Mutating a nanobody against a hemerythrin-like protein

The target was a hemerythrin-like domain-containing protein from an unclassified Microbulbifer.

Target sequence: MDQDIKSQLRIIFRKSEEVFGAENSLGTPDLLPFCNSILELYKAASDMHMEFEEAFIEDFDIHKECTWELAQVCMYHLRLPKYKTHLEKRLKEARSAPDWRAIPVIEHILNAYEDPWKDKEMFYDTNS

Starting nanobody, numbered sequentially along the chain: EVQLVESGGGLVQAGGSLRLSCVASGIIIRDSLMAWYRQPPGNERDWVATIDEDSTFYADSVKGRFTVSRDNAKNTLYLQMNSLEPEDTATYYCWDLLKSIWGQGTLVTVSS

Structure prediction before any mutation:
Amino acid sequence: MDQDIKSQLRIIFRKSEEVFGAENSLGTPDLLPFCNSILELYKAASDMHMEFEEAFIEDFDIHKECTWELAQVCMYHLRLPKYKTHLEKRLKEARSAPDWRAIPVIEHILNAYEDPWKDKEMFYDTNS
Amino acid sequence: EVQLVESGGGLVQAGGSLRLSCVASGIIIRDSLMAWYRQPPGNERDWVATIDEDSTFYADSVKGRFTVSRDNAKNTLYLQMNSLEPEDTATYYCWDLLKSIWGQGTLVTVSS
Repeated sequence: MDQDIKSQLRIIFRKSEEVFGAENSLGTPDLLPFCNSILELYKAASDMHMEFEEAFIEDFDIHKECTWELAQVCMYHLRLPKYKTHLEKRLKEARSAPDWRAIPVIEHILNAYEDPWKDKEMFYDTNS
Repeated sequence: EVQLVESGGGLVQAGGSLRLSCVASGIIIRDSLMAWYRQPPGNERDWVATIDEDSTFYADSVKGRFTVSRDNAKNTLYLQMNSLEPEDTATYYCWDLLKSIWGQGTLVTVSS
């Protein structure tokens, strides 16, 4: 059961990267359908929320299939607490190294947990 | 424009079988991640099954009784439902997880 959810999430992650990285991509708005699908899976699989935490953590550490933009908009909605704690730990490590590539990536995802989320306009056009 | 149209629902006795269809236009089902969901009366939508190019996935409540499949030539997704129980009573929706598009649903009623 938990393997089925993680496998579905990895498919969504890989497909979102394909669309987002395509030459004709519209940018971050192209990620919204993928985020919506992850949210619907999360709602429907209410007894499997730990598997969602694990999938995002494992992706960050191992698979690297989910773009930080998708992770960011997903966390604006889901606010997964174990994922947040894991990223905070990784941010401390990145700052100590330092790992200049990782720091802004982690910071962008963590900013989605803040109120207000400063990058919201990149996904949701609130002023046009 | 993407459209998903479900059909095949109806009234069936417990222990019976039904086959649902979802005809797609505006997408190619072979290239997508397709799912069946159901919404029991007065309840939230529950995931039922998912199919991609190579794999199928099932909720525990339907595993062994339901089979998701597709016919690429007809651009149609199927849900074969066997050994139906009154708890399977719901409106069944097909869903394209990559486009986040739902169909209109088809009602299945399982009587005891």

All structures and binding effects described here were computed, and none was measured.

1. Taken alone, the F57Y variant was predicted to bind the target more tightly than the starting design. With Phe57 in its CDR2 loop, the nanobody could not be placed reliably on the target. With Tyr57 it settled into a defined position, the ring resting against the target's Ile11. Tyrosine differs only by a hydroxyl, which made no evident hydrogen bond, so the contacts did not fully explain the gain. This variant became the running best.

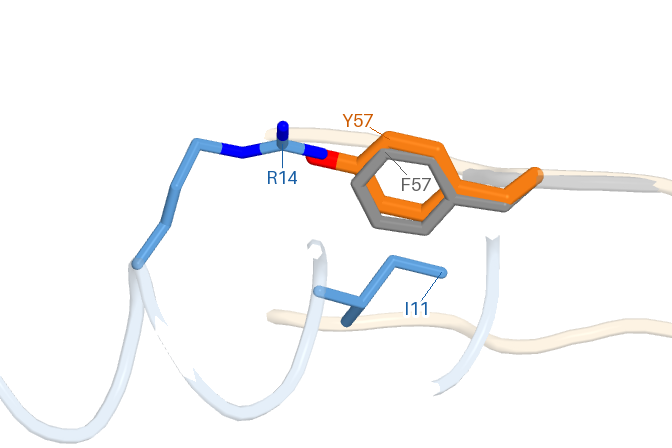
F57Y near target Ile11 and Arg14, with the old binder laid onto the new pose, the old side chain in gray, the new one in orange and target residues in blue. Here and below, any dashes link polar atoms that lie close in one sampled model; the discussion ignores those that don't recur across predictions.

2. Against the running best, Y57G was predicted to leave the nanobody a much poorer binder. Glycine removed the ring that had covered the target's Ile11, and the model no longer found a dependable binding position. The lost nonpolar contact was a likely cause, perhaps compounded by glycine's more flexible backbone. Tyr57 was kept.

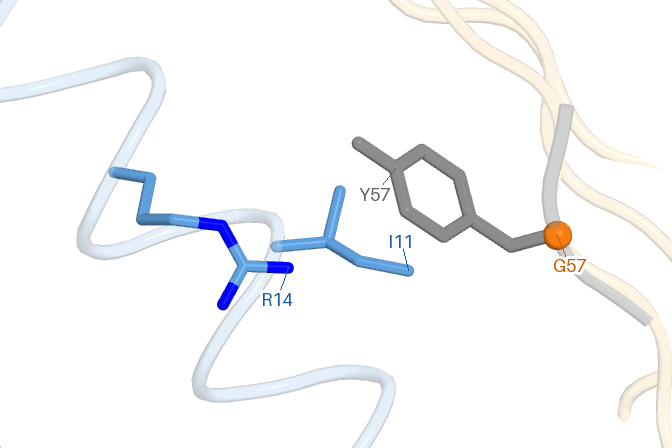
Y57G laid onto the earlier pose, beside target Ile11 and Arg14.

3. L33N appeared, in the model, to impair binding severely. Leu33, in CDR1, had lain against the target's Ile11 and Lys15, and with asparagine there the complex became uncertain. The two side chains are similar in size, but a polar amide is probably a poor partner for isoleucine and for the hydrocarbon stem of lysine. Leu33 stayed.

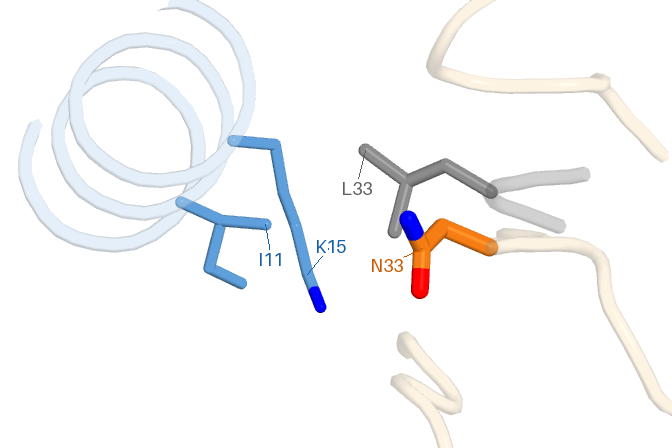
L33N with target Ile11 and Lys15.

4. The Y57I variant was expected to bind far less tightly than the running best. Tyrosine's contact with the target's Ile11 gave way to no clear binding arrangement. Isoleucine is hydrophobic, but it is shorter and branches close to the backbone, which suggested that nonpolar character alone could not replace the tyrosine. The mutation was discarded.

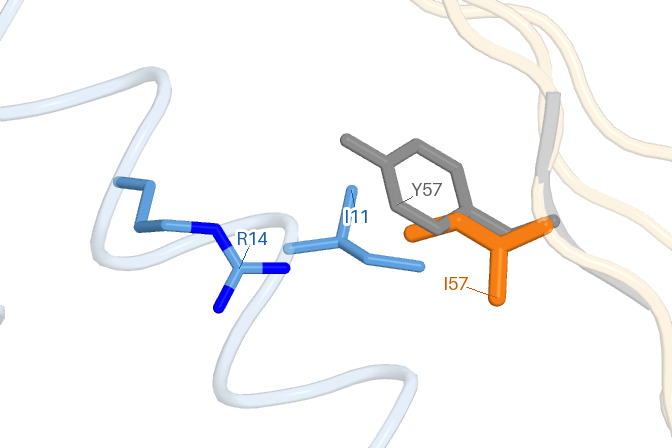
Y57I superimposed on the earlier pose, near target Ile11 and Arg14.

5. Compared with the running best, S100G was predicted to make a much poorer binder. Ser100, in CDR3, had formed a hydrogen bond to the target's Ser37, and the glycine variant could not be docked with any certainty. Losing the hydroxyl and loosening the loop may both have contributed. Ser100 was retained.

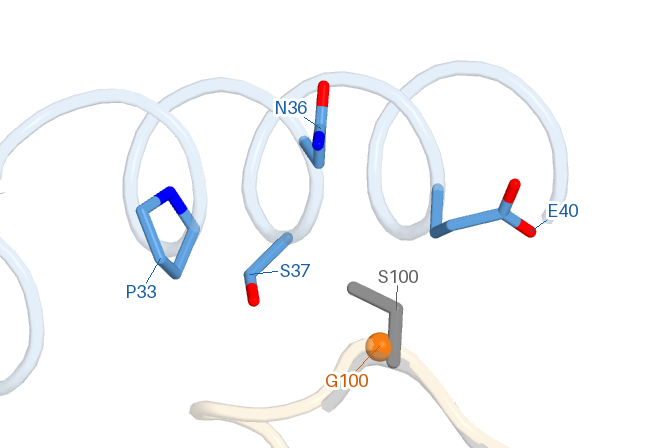
S100G among target Pro33, Asn36, Ser37 and Glu40.

6. Y57W appeared to impair predicted binding, though less severely than glycine or isoleucine had at this position. Where tyrosine had met the target's Ile11, tryptophan left the nanobody's placement unresolved. Its broad aromatic surface may have been a partial substitute, but it differs in shape and lacks the hydroxyl. The running best was unchanged.

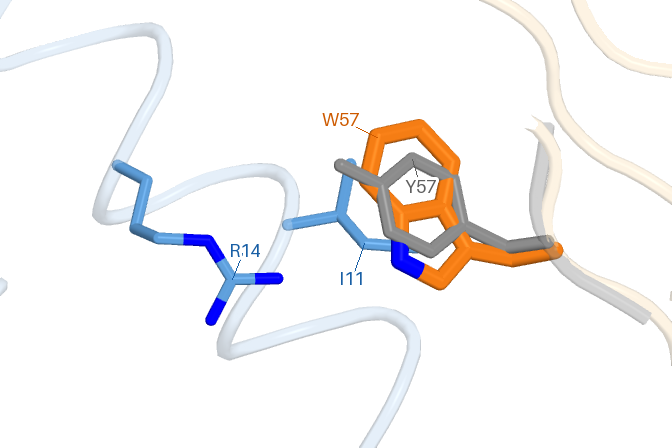
Y57W beside target Ile11 and Arg14.

7. On its own, S100K was expected to bind much less tightly than the running best. The serine that had hydrogen-bonded to the target's Ser37 became a long, charged residue, and no reliable complex emerged, despite the target's oppositely charged Glu40 nearby. Together with the glycine result, this suggested that the position suited a small polar side chain. Ser100 again stayed.

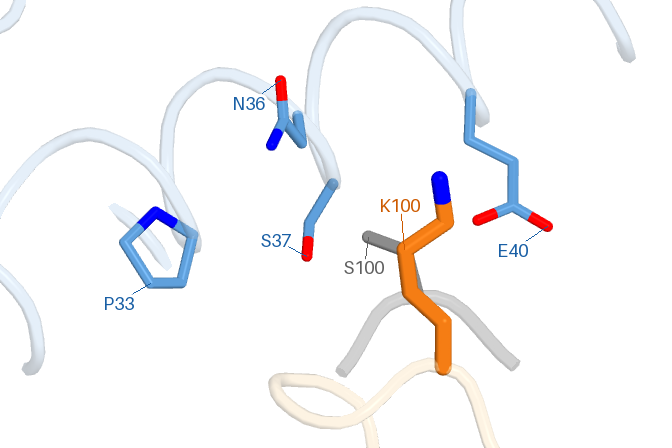
S100K with target Pro33, Asn36, Ser37 and Glu40.

8. Against the running best, Y57H was predicted to yield a far poorer binder. Histidine kept a flat ring in place of the one touching the target's Ile11, but the binding position became indeterminate. Its smaller, more polar ring presumably covered that residue less well. Since phenylalanine and tryptophan had also fallen short, aromaticity alone seemed insufficient, and Tyr57 remained.

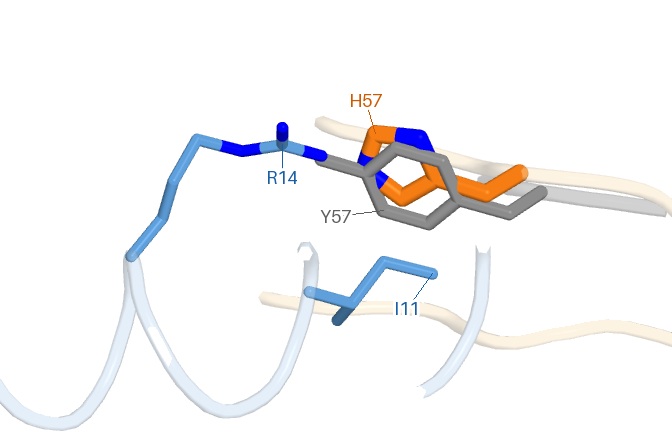
Y57H near target Ile11 and Arg14.

9. W95H appeared to improve modelled binding greatly. Trp95, in CDR3, had pressed against the target's Ser37 and Leu41, whereas His95 only grazed Ser37, and the whole nanobody shifted. Its Leu33 left the target's Lys15 and gained Gln8 and Ile12. Its framework residue Tyr37 gave up its contact and hydrogen bond with the target's Gln8 and reached Ala44. The bulky tryptophan may have prevented a better overall fit, so a residue that touched less could still help. This variant became the running best.

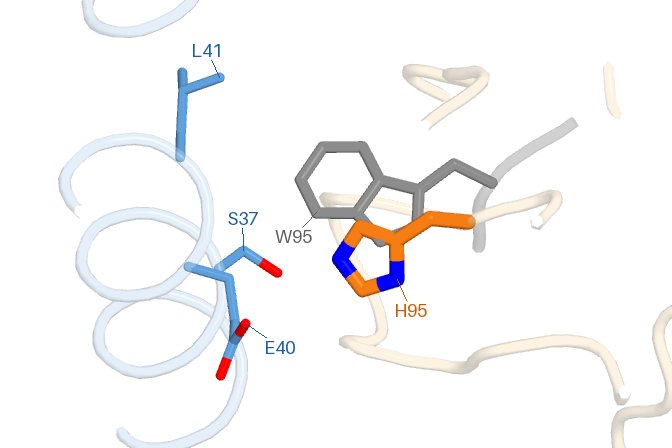
W95H with target Ser37, Glu40 and Leu41.

10. The L33V/H95W variant was predicted to bind far less tightly than the running best. Leu33 had touched the target's Gln8, Ile11 and Ile12, and His95 had brushed Ser37, but the double mutant had no well-defined position. Restoring tryptophan undid the previous gain and could itself explain a large loss. However, the design from variant 1 had docked with Trp95 and differed from this one only at position 33, so the shorter valine probably did harm too. Neither mutation was kept.

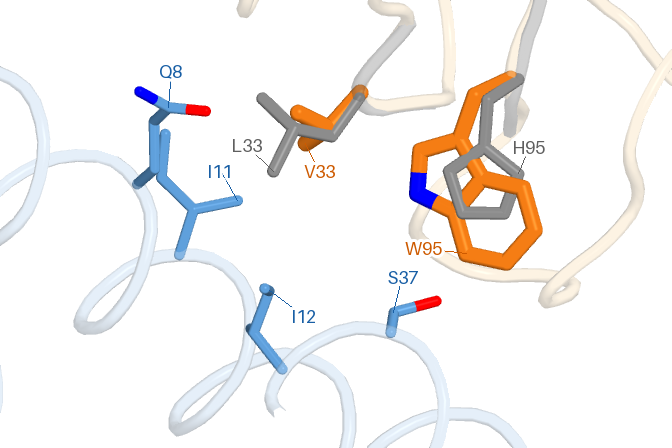
L33V/H95W laid onto the earlier pose, with target Gln8, Ile11, Ile12 and Ser37.

11. Relative to the running best, L33Y was expected to leave the nanobody a much poorer binder. Leucine had nestled among the target's Gln8, Ile11 and Ile12, while tyrosine gave no trustworthy complex. A large, rigid ring was probably hard to accommodate there. With the asparagine and valine results, this pointed to a nonpolar side chain of moderate size and sufficient reach. Leu33 was retained.

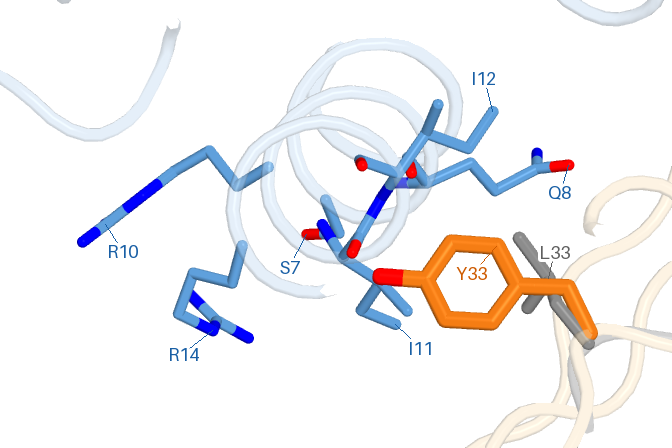
L33Y overlaid on the earlier pose, near target Gln8, Ile11, Ile12 and Arg14.

12. Y57R/K99I appeared to weaken predicted binding sharply. In the shifted complex, Tyr57 had lain along the target's Asp4, Ser7 and Gln8, while Lys99, in CDR3, had only skimmed Pro33. After both changes the nanobody's placement was uncertain. Tyrosine had more contact to lose, which made position 57 the likelier cause, but this variant could not separate the two effects. Both mutations were dropped.

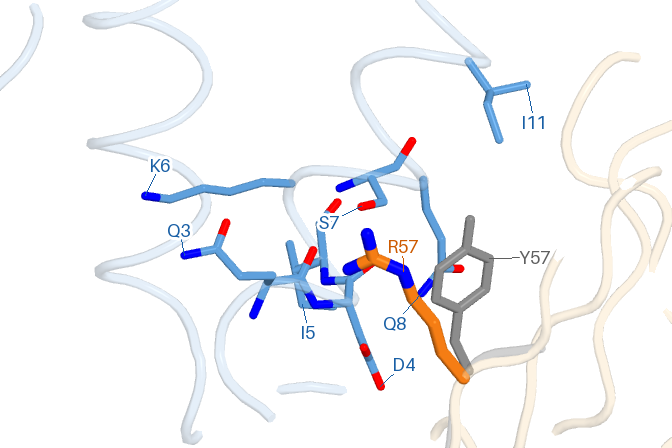
Y57R laid onto the earlier pose, near target Asp4, Ser7, Gln8 and Ile11.

13. The Y57N/Y58H variant was expected to bind much less tightly than the running best. It did keep a defined position, in which Asn57 touched the target's Gln3 and Asp4 and hydrogen-bonded to the Gln3 backbone, but lacked tyrosine's contacts with Ser7 and Gln8. Next door in CDR2, Tyr58 had bonded through its backbone to the target's Asp4, whereas His58 made only slight contact with Asp2. The new hydrogen bond apparently did not offset these losses, though neither mutation could be blamed alone. Both tyrosines stayed.

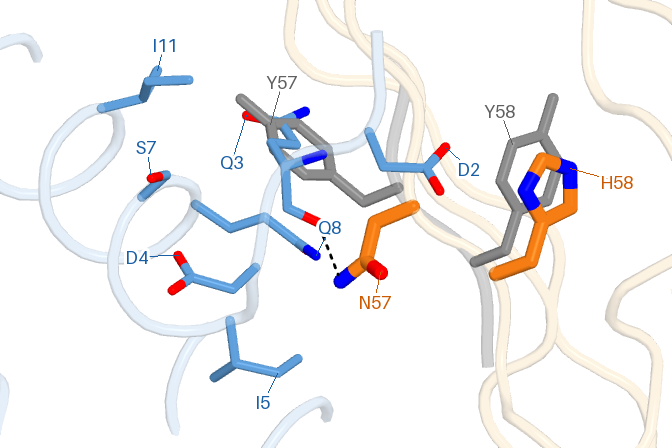
Y57N/Y58H with target Asp2, Gln3, Asp4, Ser7 and Gln8.

14. Against the running best, L33M/D52Y was predicted to make the nanobody a better binder. Met33 kept leucine's contacts with the target's Gln8, Ile11 and Ile12, and Tyr52, in CDR2, met Ile11 as aspartate had. Elsewhere, the nanobody's Tyr57 regained Ile11 and His95 formed a hydrogen bond to the target's Ser37, while its Leu97 and Leu98 lost touch with Ile12. Flexible methionine may have fitted more closely, and an aromatic ring should suit Ile11 better than a carboxylate, but their contributions were not separated. Both were carried into the new running best.

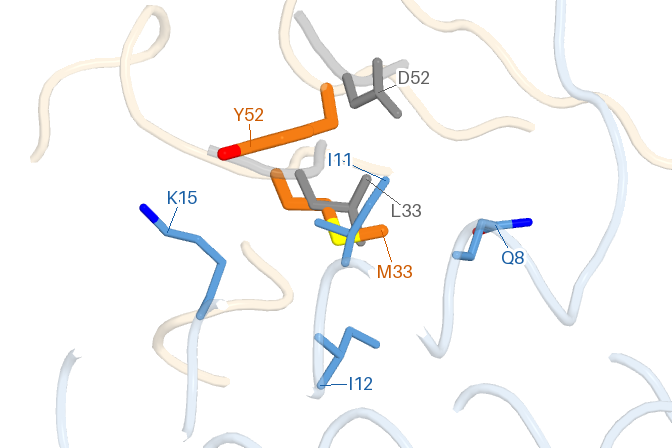
L33M/D52Y with target Gln8, Ile11, Ile12 and Lys15.

15. T50D appeared, by computation, to impair binding heavily. Thr50, in CDR2, had both touched and hydrogen-bonded to the target's Gln8, and Asp50 kept the contact without the bond. The nanobody also lost the contacts of Met33 with target Ile12 and of Tyr57 with Ile11, as well as the bond from His95 to Ser37. Aspartate cannot donate a hydrogen bond as threonine does, and its charge is costly to bury, which may have unsettled the wider interface. Thr50 was kept.

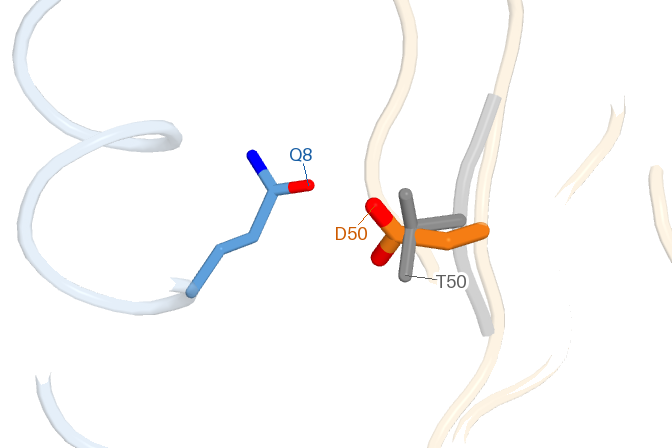
T50D beside target Gln8.

16. Taken alone, the Y57R variant was predicted to bind far less tightly than the running best. Tyr57 had by then spanned the target's Asp2, Gln3, Ser7, Gln8 and Ile11, and with arginine no dependable complex remained. A flexible, positive side chain apparently could not replace the ring, even near the target's aspartates. This suggested that arginine could also have accounted for the loss in variant 12, leaving the effect of K99I unknown. Tyr57 was retained.

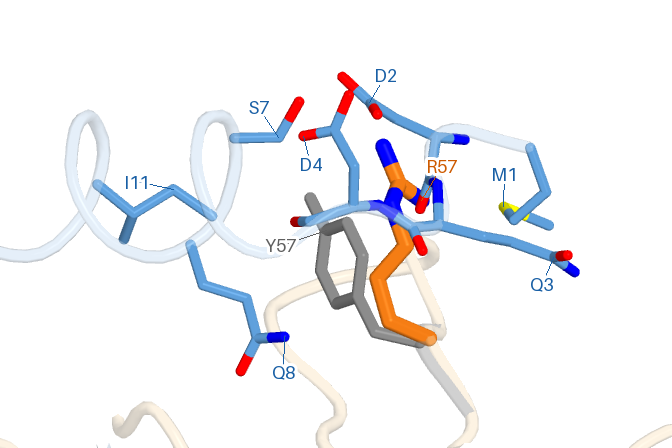
Y57R superimposed on the earlier pose, near target Asp2, Gln3, Ser7, Gln8 and Ile11.

The best design overall was variant 14, which carried L33M/D52Y/F57Y/W95H. It had a confidently modelled interface and was predicted to bind far better than the starting nanobody.

Final sequence: EVQLVESGGGLVQAGGSLRLSCVASGIIIRDSMMAWYRQPPGNERDWVATIYEDSTYYADSVKGRFTVSRDNAKNTLYLQMNSLEPEDTATYYCHDLLKSIWGQGTLVTVSS

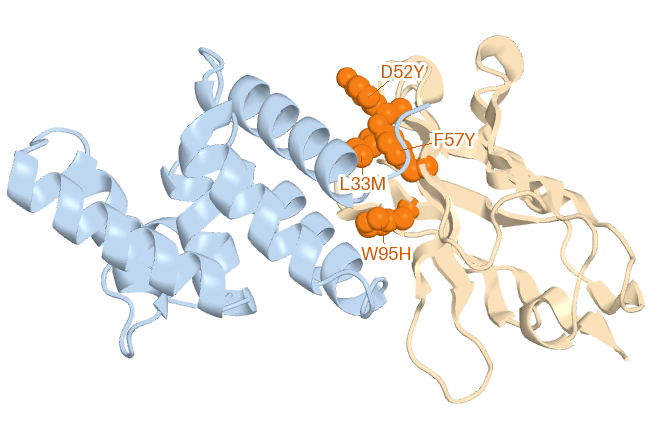
The final complex, with the target in pale blue, the binder in pale orange and the side chains that differ from the start as orange spheres.

The predictions favored a binder that covered two helical patches on the target. On the first, around Gln8, Ile11 and Ile12, the nanobody's Met33, Tyr52 and Tyr57 converged on Ile11, and its Thr50 hydrogen-bonded to Gln8. Position 57 called specifically for tyrosine, which outperformed every alternative tried. Position 33 suited leucine or methionine, and position 50 preferred threonine's neutral hydroxyl to a negative charge. Tyrosine at 52 was favored, though only tested alongside Met33.

On the second patch, from the target's Pro33 to Ala44, the nanobody's His95 and the backbone of its Leu97 hydrogen-bonded to Ser37. Its Ser100 ended up against Pro33, and its Leu98 bridged the patches by touching Lys15 and Phe34. The predictions favored the compact histidine at 95 and the small, polar serine at 100. The framework, which was never mutated, supplied further aromatic contacts: Tyr37 and Trp47 covered the target's Leu41 and Ala44, Trp102 met Glu40, and Trp47 also reached Ile5 and Gln8 and formed a backbone hydrogen bond with Ala44.

The predictions argued against replacing Tyr57, against polar, short or bulky residues at 33, and against aspartate at 50, tryptophan at 95, and glycine or lysine at 100. Placing a positive charge near the target's acidic residues brought no predicted benefit, and the fit of the whole interface appeared to matter more than how much any single side chain touched.